# Nanobody substitutions against a MerR family regulator

An arginine set among three others on one short helical stretch is the most striking feature of this site on a MerR family transcriptional regulator from Salinisphaera. The binder was a nanobody, whose three variable loops (CDR1, CDR2 and CDR3) are carried on a conserved framework.

Target sequence: MSDIHAPSLVCEHLPGDHTVSLGQLARACDMHAEWIIELVEHGVIEPAARHRGPQDVTVWYFSTTHLVRARRAARLHRDLAVNTPGLALALELMDEITTLRAELDATRERTPPASARD

Starting nanobody sequence: EVQLVESGGGLVQPGGSLRLSCVGSGRTDDISVMGWYRQAPGQEPEFLARINIYGNIKYADSVKGRFTISRDLAKSTVYLQMDYLKPEDTAVYYCNARTLFEDGPAWGQGTQVTVSS

Backbone model:
Amino acid sequence: MSDIHAPSLVCEHLPGDHTVSLGQLARACDMHAEWIIELVEHGVIEPAARHRGPQDVTVWYFSTTHLVRARRAARLHRDLAVNTPGLALALELMDEITTLRAELDATRERTPPASARD
Amino acid sequence: EVQLVESGGGLVQPGGSLRLSCVGSGRTDDISVMGWYRQAPGQEPEFLARINIYGNIKYADSVKGRFTISRDLAKSTVYLQMDYLKPEDTAVYYCNARTLFEDGPAWGQGTQVTVSS
């Protein structure tokens, strides 16, 4: 009784980082595995890839970073009806804005943290 | 909203090492950047390091090569490994985090690090 929607790629456990399976990503996003594959194909998440054997078979290795990013993609997809190429762009822009604001804070921040003052 | 709690500060001898932790709670799925600052008495706060969800890291020149930032995204936790500590590293160390939809960062309460000579 194999799942015909299962990807041909195999997610293998990696030392030192908790390995997240394709099924775990799909369940965490409340989406099918095919949707996770679409995220990878459009660069929304970029798992580590290794080529195994002389046939150069690609095996994807997912991390908790990919889990967090996939869940963000799912929220944007659900809430804003953003298609997969749009998800790649939206997430990159949102993270860039946040990074630029953090850089600005590091350059201009001269006051103690607000929570520490009151 | 996000709440941050630092831990791991304390007293250490010069040349020693210390690992700080900062745990986020609340709406942690929105965190895009986490970072570390420090403030010594009578001085301006100093940026030390930050890491985003892509894994991109930036260090201040003053600590590059001695401090290492890392994270556990599943636990919304960022770490600062501090090696080869010097008396001038004595300060209150603060964690912060920026989120997708808020203008300002969230800050922790701070943890004291004292390097005694």

Residues are numbered sequentially along each chain, not by an antibody scheme. All structures, and all verdicts on whether binding rose, fell or held, came from computation rather than measurement. Each candidate was built from and compared with the best design so far, called the reference. The first reference was the starting nanobody, which could not be placed on the target with confidence.

## 1. F101L

F101L replaced an aromatic ring in CDR3 with a smaller aliphatic side chain. The phenylalanine had no reliably known partner. Predicted binding was essentially unchanged, and the reference stayed. The leucine made no persistent contact with the target, so it apparently offered no new anchor.

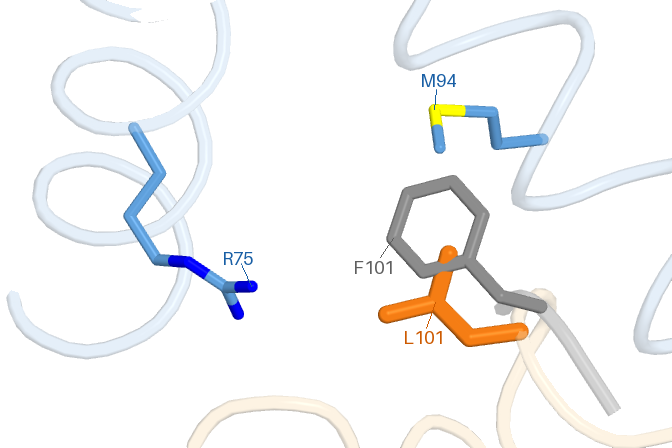
F101L near target R75 and M94, with the old side chain gray, the new one orange and target residues blue. Throughout, dashed lines are the polar contacts of just the one model drawn; the description keeps to bonds found in a majority of the models.

## 2. Y54E

In CDR2, Y54E exchanged a tyrosine of uncertain contacts for a negatively charged glutamate. The candidate was about level with the reference by the score and was not adopted. Its position also remained unsettled, so the result said little about this residue's preferences.

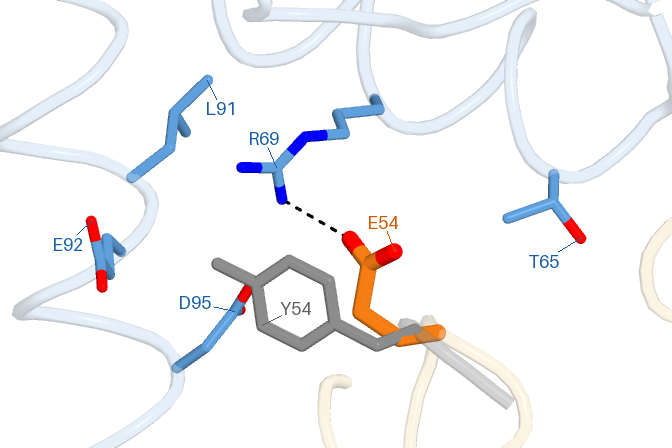
Y54E with target T65, R69 and D95.

## 3. Y54F + D103E

These conservative substitutions removed the hydroxyl from Y54 in CDR2 and lengthened the acidic D103 in CDR3. Neither original residue had established contacts. Predicted binding was weaker, and both were discarded. With no dependable binding geometry, the loss could not be traced to either.

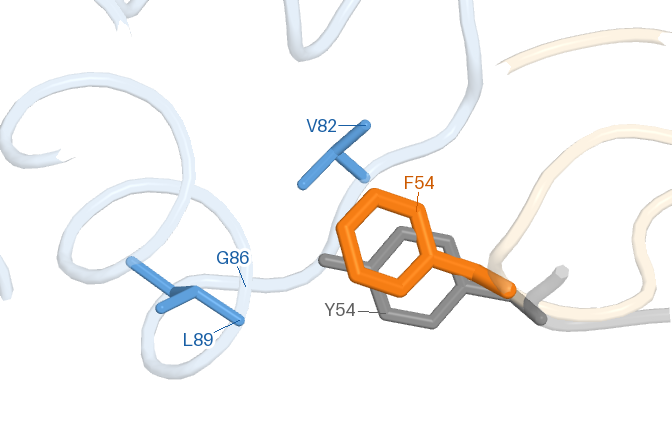
Y54F near target V82, G86 and L89, with the old binder laid onto the new pose.

## 4. D29R + F101L

D29R reversed a charge in CDR1 and was paired with the CDR3 leucine tried earlier. The partners of both original residues were unknown. The pair was predicted to diminish binding and was dropped. No clear pose emerged, but since F101L alone had been neutral, suspicion fell on the arginine, a plausible mismatch for an arginine-rich site.

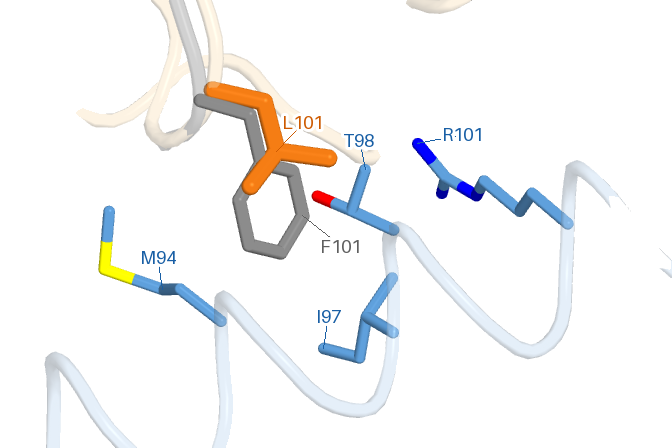
F101L near target M94, I97, T98 and R101, with the old binder laid onto the new pose.

## 5. R50S + I53V

Both substitutions shrank CDR2 side chains whose contacts were still undefined, and R50S also removed a positive charge. This candidate was inferior by the score and was set aside. Its placement was too uncertain for contacts to explain why.

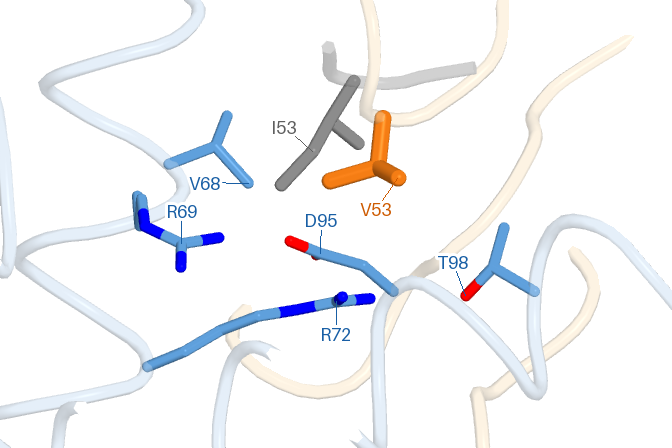
I53V with target V68, R69, R72, D95 and T98.

## 6. I53W + R98G

I53W put a large ring into CDR2, while R98G stripped a side chain from the base of CDR3. Neither old residue had a known partner. Predicted binding weakened, and the starting design remained the reference. The candidate found no convincing orientation, and the effects of added bulk and added flexibility could not be separated.

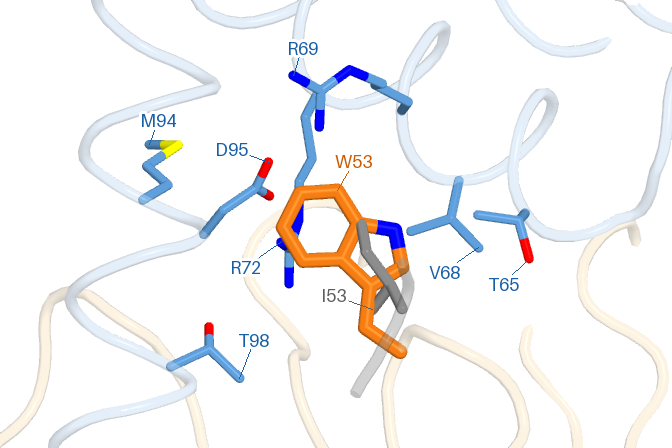
I53W with target residues including T65, V68, R72 and D95.

## 7. R98V

R98V changed the same unplaced CDR3 arginine to a compact, branched, nonpolar residue. Predicted binding was far stronger, and the candidate became the reference.

The nanobody now took a defined position, with V98 against target T98 and A102. Those small helical side chains probably suited a short hydrophobic partner better than a long cation, especially with target R101 close by. Glycine had also removed the charge but offered nothing to pack with, although its pairing with I53W clouded that comparison.

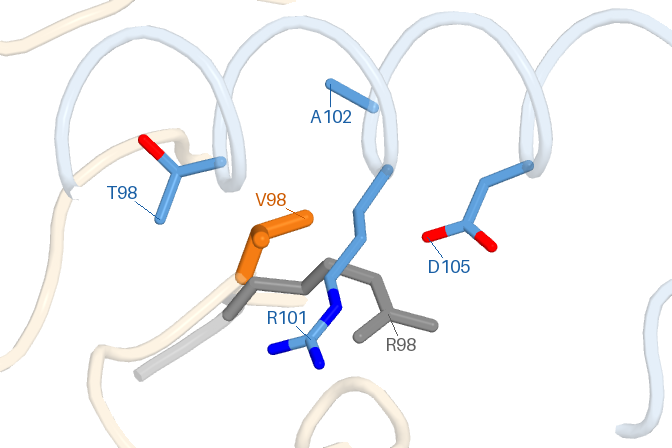
R98V with target T98, R101, A102 and D105.

## 8. T99D

Binder T99, the next residue in CDR3, only grazed target T98 and R101. T99D gave it a negative charge. The substitution was predicted to diminish binding sharply and was rejected. The defined pose disappeared. Such light contacts hardly explained so large a loss, which suggested that the threonine helped to shape the loop.

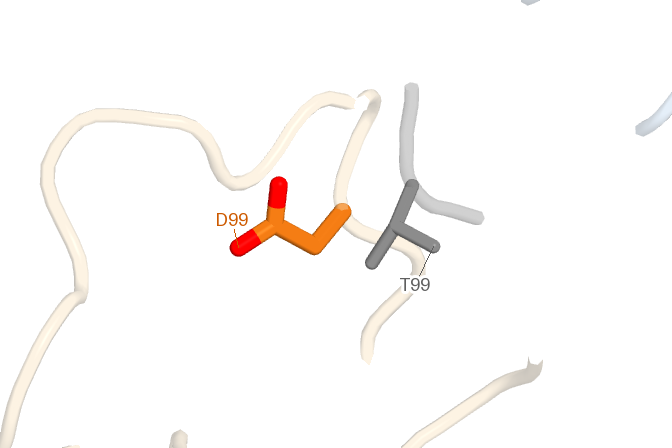
T99D, with no target residue close enough to be drawn.

## 9. R27F + I31L

In CDR1, R27 lay near the like-charged target R75, and the backbone of I31 hydrogen-bonded to target R72. R27F + I31L made the first aromatic and moved the branch point of the second. Predicted binding was much weaker, and neither was kept. The nanobody could no longer be placed reliably. Any relief of repulsion was perhaps outweighed by a distorted loop, but either substitution could have been responsible.

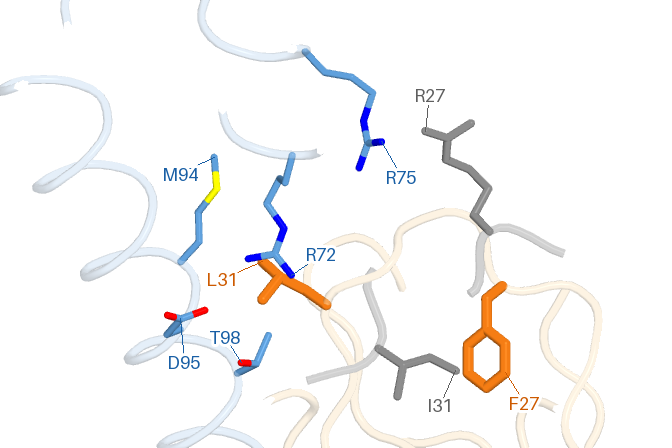
R27F + I31L with target R72, R75, M94, D95 and T98.

## 10. T99W

T99W tried a bulky aromatic residue at the CDR3 threonine that brushed target T98 and R101. The candidate was far inferior by the score, and the reference stood. Again the pose was lost. Since an acid and a large ring had both fared badly, the position probably depended on threonine's small, branched shape.

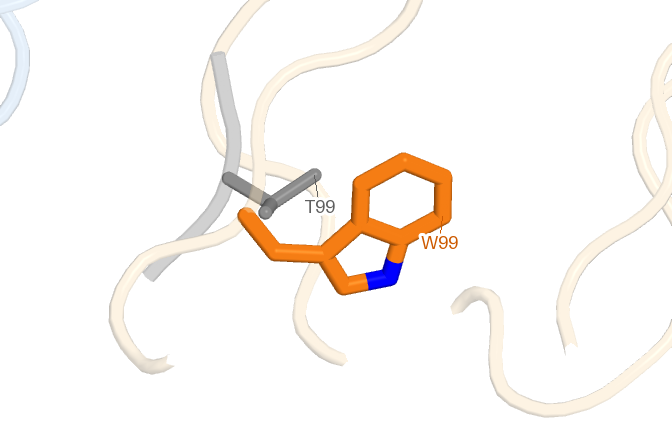
T99W, with no target residue near enough to be shown.

## 11. R27Q + L100F

R27Q neutralized the CDR1 charge beside target R75. L100F enlarged a CDR3 leucine that rested on target R72 and M94. Together they were predicted to boost binding, and both entered the reference.

Q27 had no lasting target contact. F100 lay against target M94, I97 and T98, and the backbones of both F100 and binder T99 gained hydrogen bonds to target R101. Reduced repulsion and better coverage of a nonpolar patch were both plausible causes, and neither substitution was tested alone.

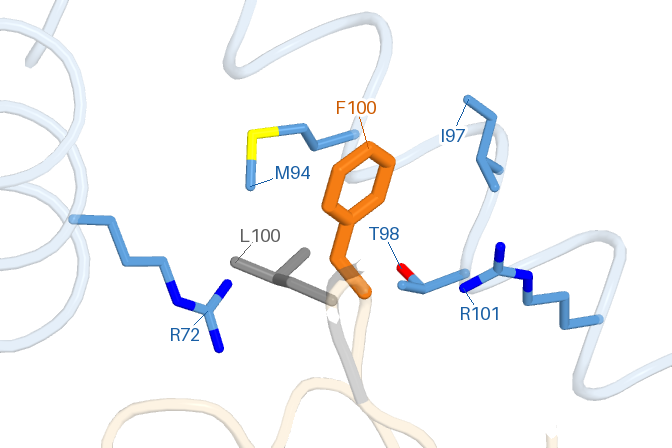
L100F with target R72, M94, I97, T98 and R101.

## 12. V33K + P105V

V33 in CDR1 packed against target A102, and P105 in CDR3 against target D105. V33K + P105V introduced a long cation at the first position and released a backbone constraint at the second. Predicted binding fell steeply, so both were abandoned. No trustworthy pose remained. Burying lysine against alanine could have been costly, as could loosening CDR3.

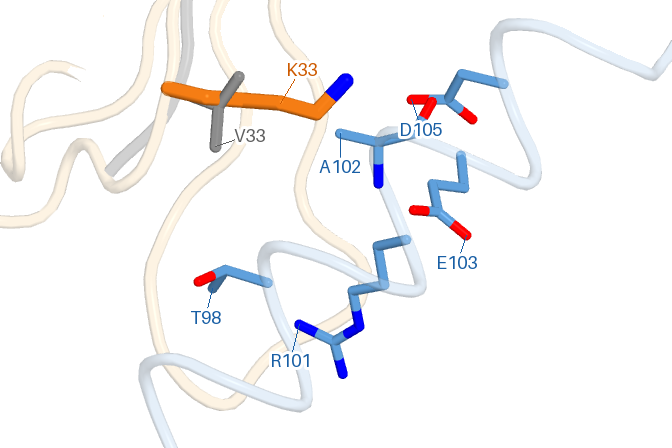
V33K with target T98, R101, A102, E103 and D105, the variant laid onto the earlier design's pose.

## 13. I31T + R50W

I31T placed a smaller, polar residue where the CDR1 backbone bonded to target R72. R50W replaced a CDR2 arginine that lay against target A102 and E103. The candidate was superior by the score and became the reference.

W50 covered target T99 as well as A102 and E103, while T31 only skimmed R72. Binder V33 gained packing on target T98, and binder K58 formed a salt bridge with target E103. In exchange, framework Y37 lost its packing on target D105 and A106, as did binder P105 on D105. The broad indole may have fitted the helix better while lysine supplied the charge pairing, but the gain belonged to the two substitutions jointly.

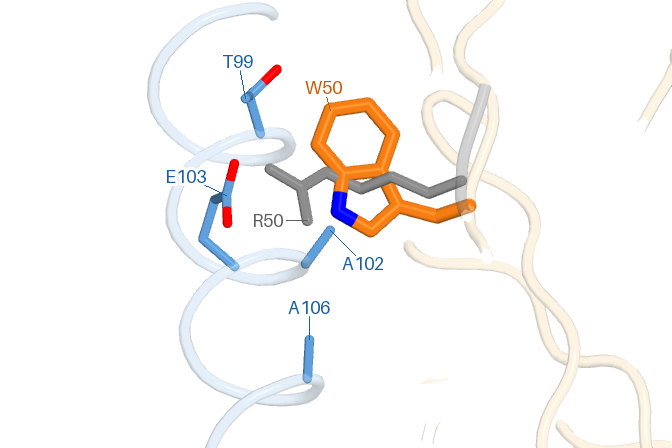
R50W with target T99, A102, E103 and A106.

## 14. Y54L

Y54 in CDR2 now packed against target T65, R69 and D95 and hydrogen-bonded to the last two. Y54L removed both ring and hydroxyl. Predicted binding was weaker, and the tyrosine was retained.

Leucine scarcely reached D95. Binder I53 shifted from target T65 to V68, and the K58 salt bridge broke, although binder N52 gained a hydrogen bond to target T99. In this pose, tyrosine's combination of a flat surface and a polar tip seemed to matter. The neutral result for Y54E had come before any pose was established.

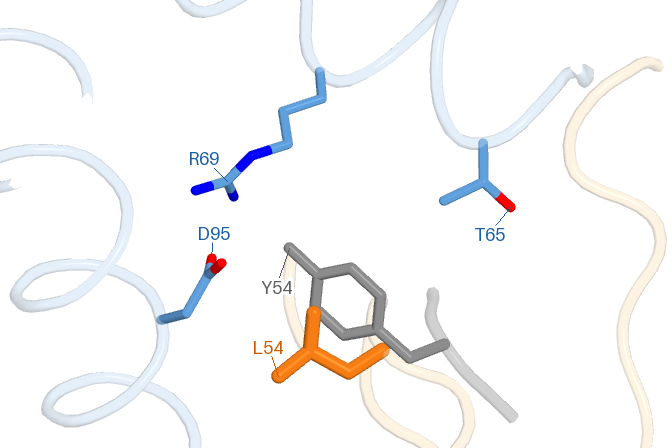
Y54L with target T65, R69 and D95.

## 15. Q27Y + D29M

Q27 made only marginal contact with target R75. D29 packed against target R71, formed a salt bridge with it and hydrogen-bonded through its backbone to target R72. Q27Y + D29M made both CDR1 positions more hydrophobic. The pair was predicted to diminish binding greatly and was not kept. The pose became uncertain. Loss of the salt bridge was one likely cause, though an aromatic residue at position 27 had also accompanied the large loss in candidate 9.

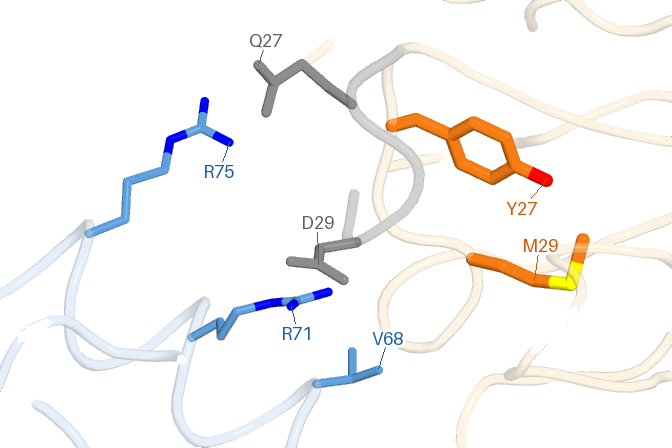
Q27Y + D29M with target V68, R71 and R75, the variant laid onto the earlier design's pose.

## 16. I53L + T99P

I53 in CDR2 packed on target T65 and bonded to it through the backbone, while the backbone of T99 in CDR3 bonded to target R101. I53L + T99P reshaped the first side chain and closed the second into a ring. The candidate proved far inferior by the score and was discarded.

P99 kept the bond to R101, but L53 packed on target V68 instead. Binder Y54 left T65, and two salt bridges vanished, from binder D30 to target R75 and from binder K58 to target E103. These scattered losses suggested a shift of the whole interface, which either substitution might have caused.

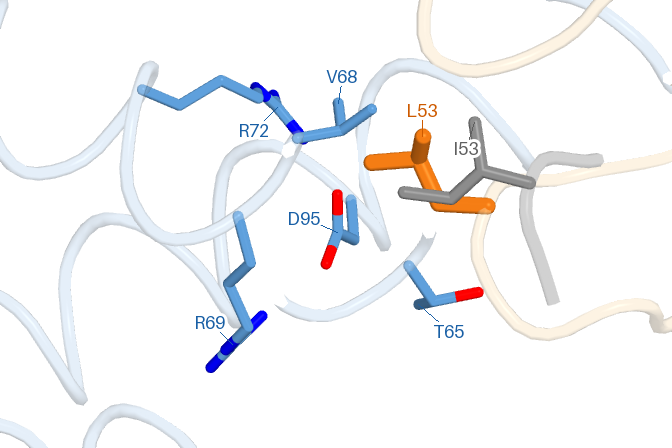
I53L with target T65, V68, R69, R72 and D95.

## 17. D29Y + Y54D

D29Y + Y54D swapped an acid and an aromatic residue between CDR1 and CDR2. D29 had engaged target R71 and R72, and Y54 had spanned target T65, R69 and D95. Predicted binding was weaker, and the reference held.

Y29 still packed on R71 but lacked the salt bridge and the bond to R72, while D54 sat near the like-charged D95. Binder I53 and L73 lost contacts with target T65 and T64, respectively. New contacts, from binder S32, N52 and F101 to target D95, T99 and L76 in that order, evidently did not compensate. The acid probably served better beside the arginine than beside another acid.

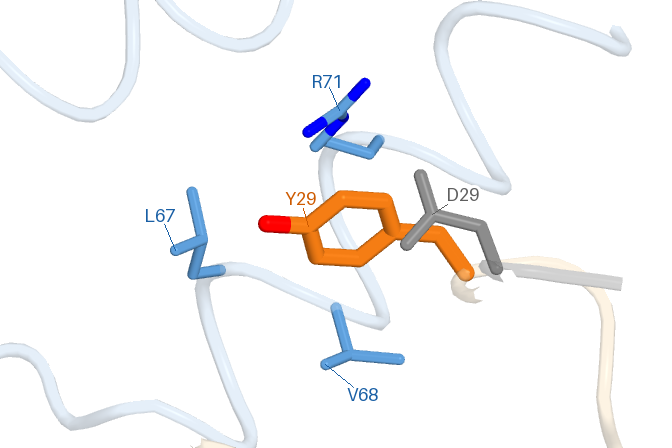
D29Y with target L67, V68 and R71.

## What the predictions favor

The best design was candidate 13, carrying R27Q + I31T + R50W + R98V + L100F. Its predicted binding was far stronger than that of the starting nanobody, and its interface was modelled with moderate confidence.

Final nanobody sequence: EVQLVESGGGLVQPGGSLRLSCVGSGQTDDTSVMGWYRQAPGQEPEFLAWINIYGNIKYADSVKGRFTISRDLAKSTVYLQMDYLKPEDTAVYYCNAVTFFEDGPAWGQGTQVTVSS

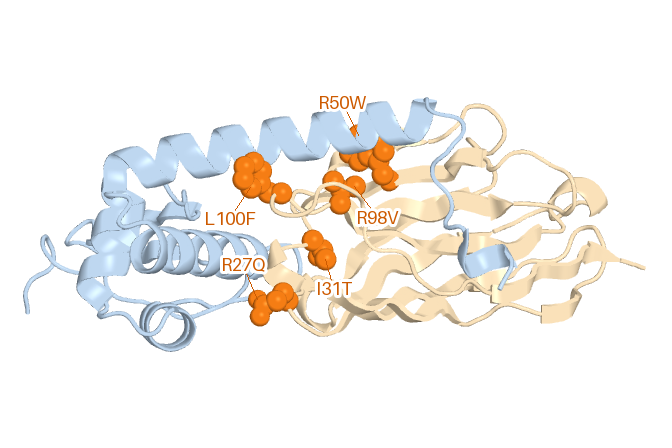
The final complex, with the target pale blue, the binder pale orange and side chains that differ from the start as orange spheres.

The predictions favored nonpolar side chains along the target helix from M94 to A106. A compact valine at binder position 98, facing target T98, R101 and A102, was the only substitution shown to help on its own. Binder V33 packed on the same surface. F100 against target M94 and I97, and W50 against target T99, A102 and E103, extended that cover, though each arrived with a second substitution.

Around this core, the models favored matched polar groups: acids at binder positions 29 and 30 for target R71 and R75, lysine at 58 for target E103, and tyrosine at 54 for target R69 and D95.

The predictions argued against arginine at binder position 98, leucine at 54 and replacing the threonine at 99. On evidence from paired substitutions only, they also disfavored losing the acid at 29, an acid at 54, lysine at 33, aromatic residues at 27 and any of the replacements tried for I53.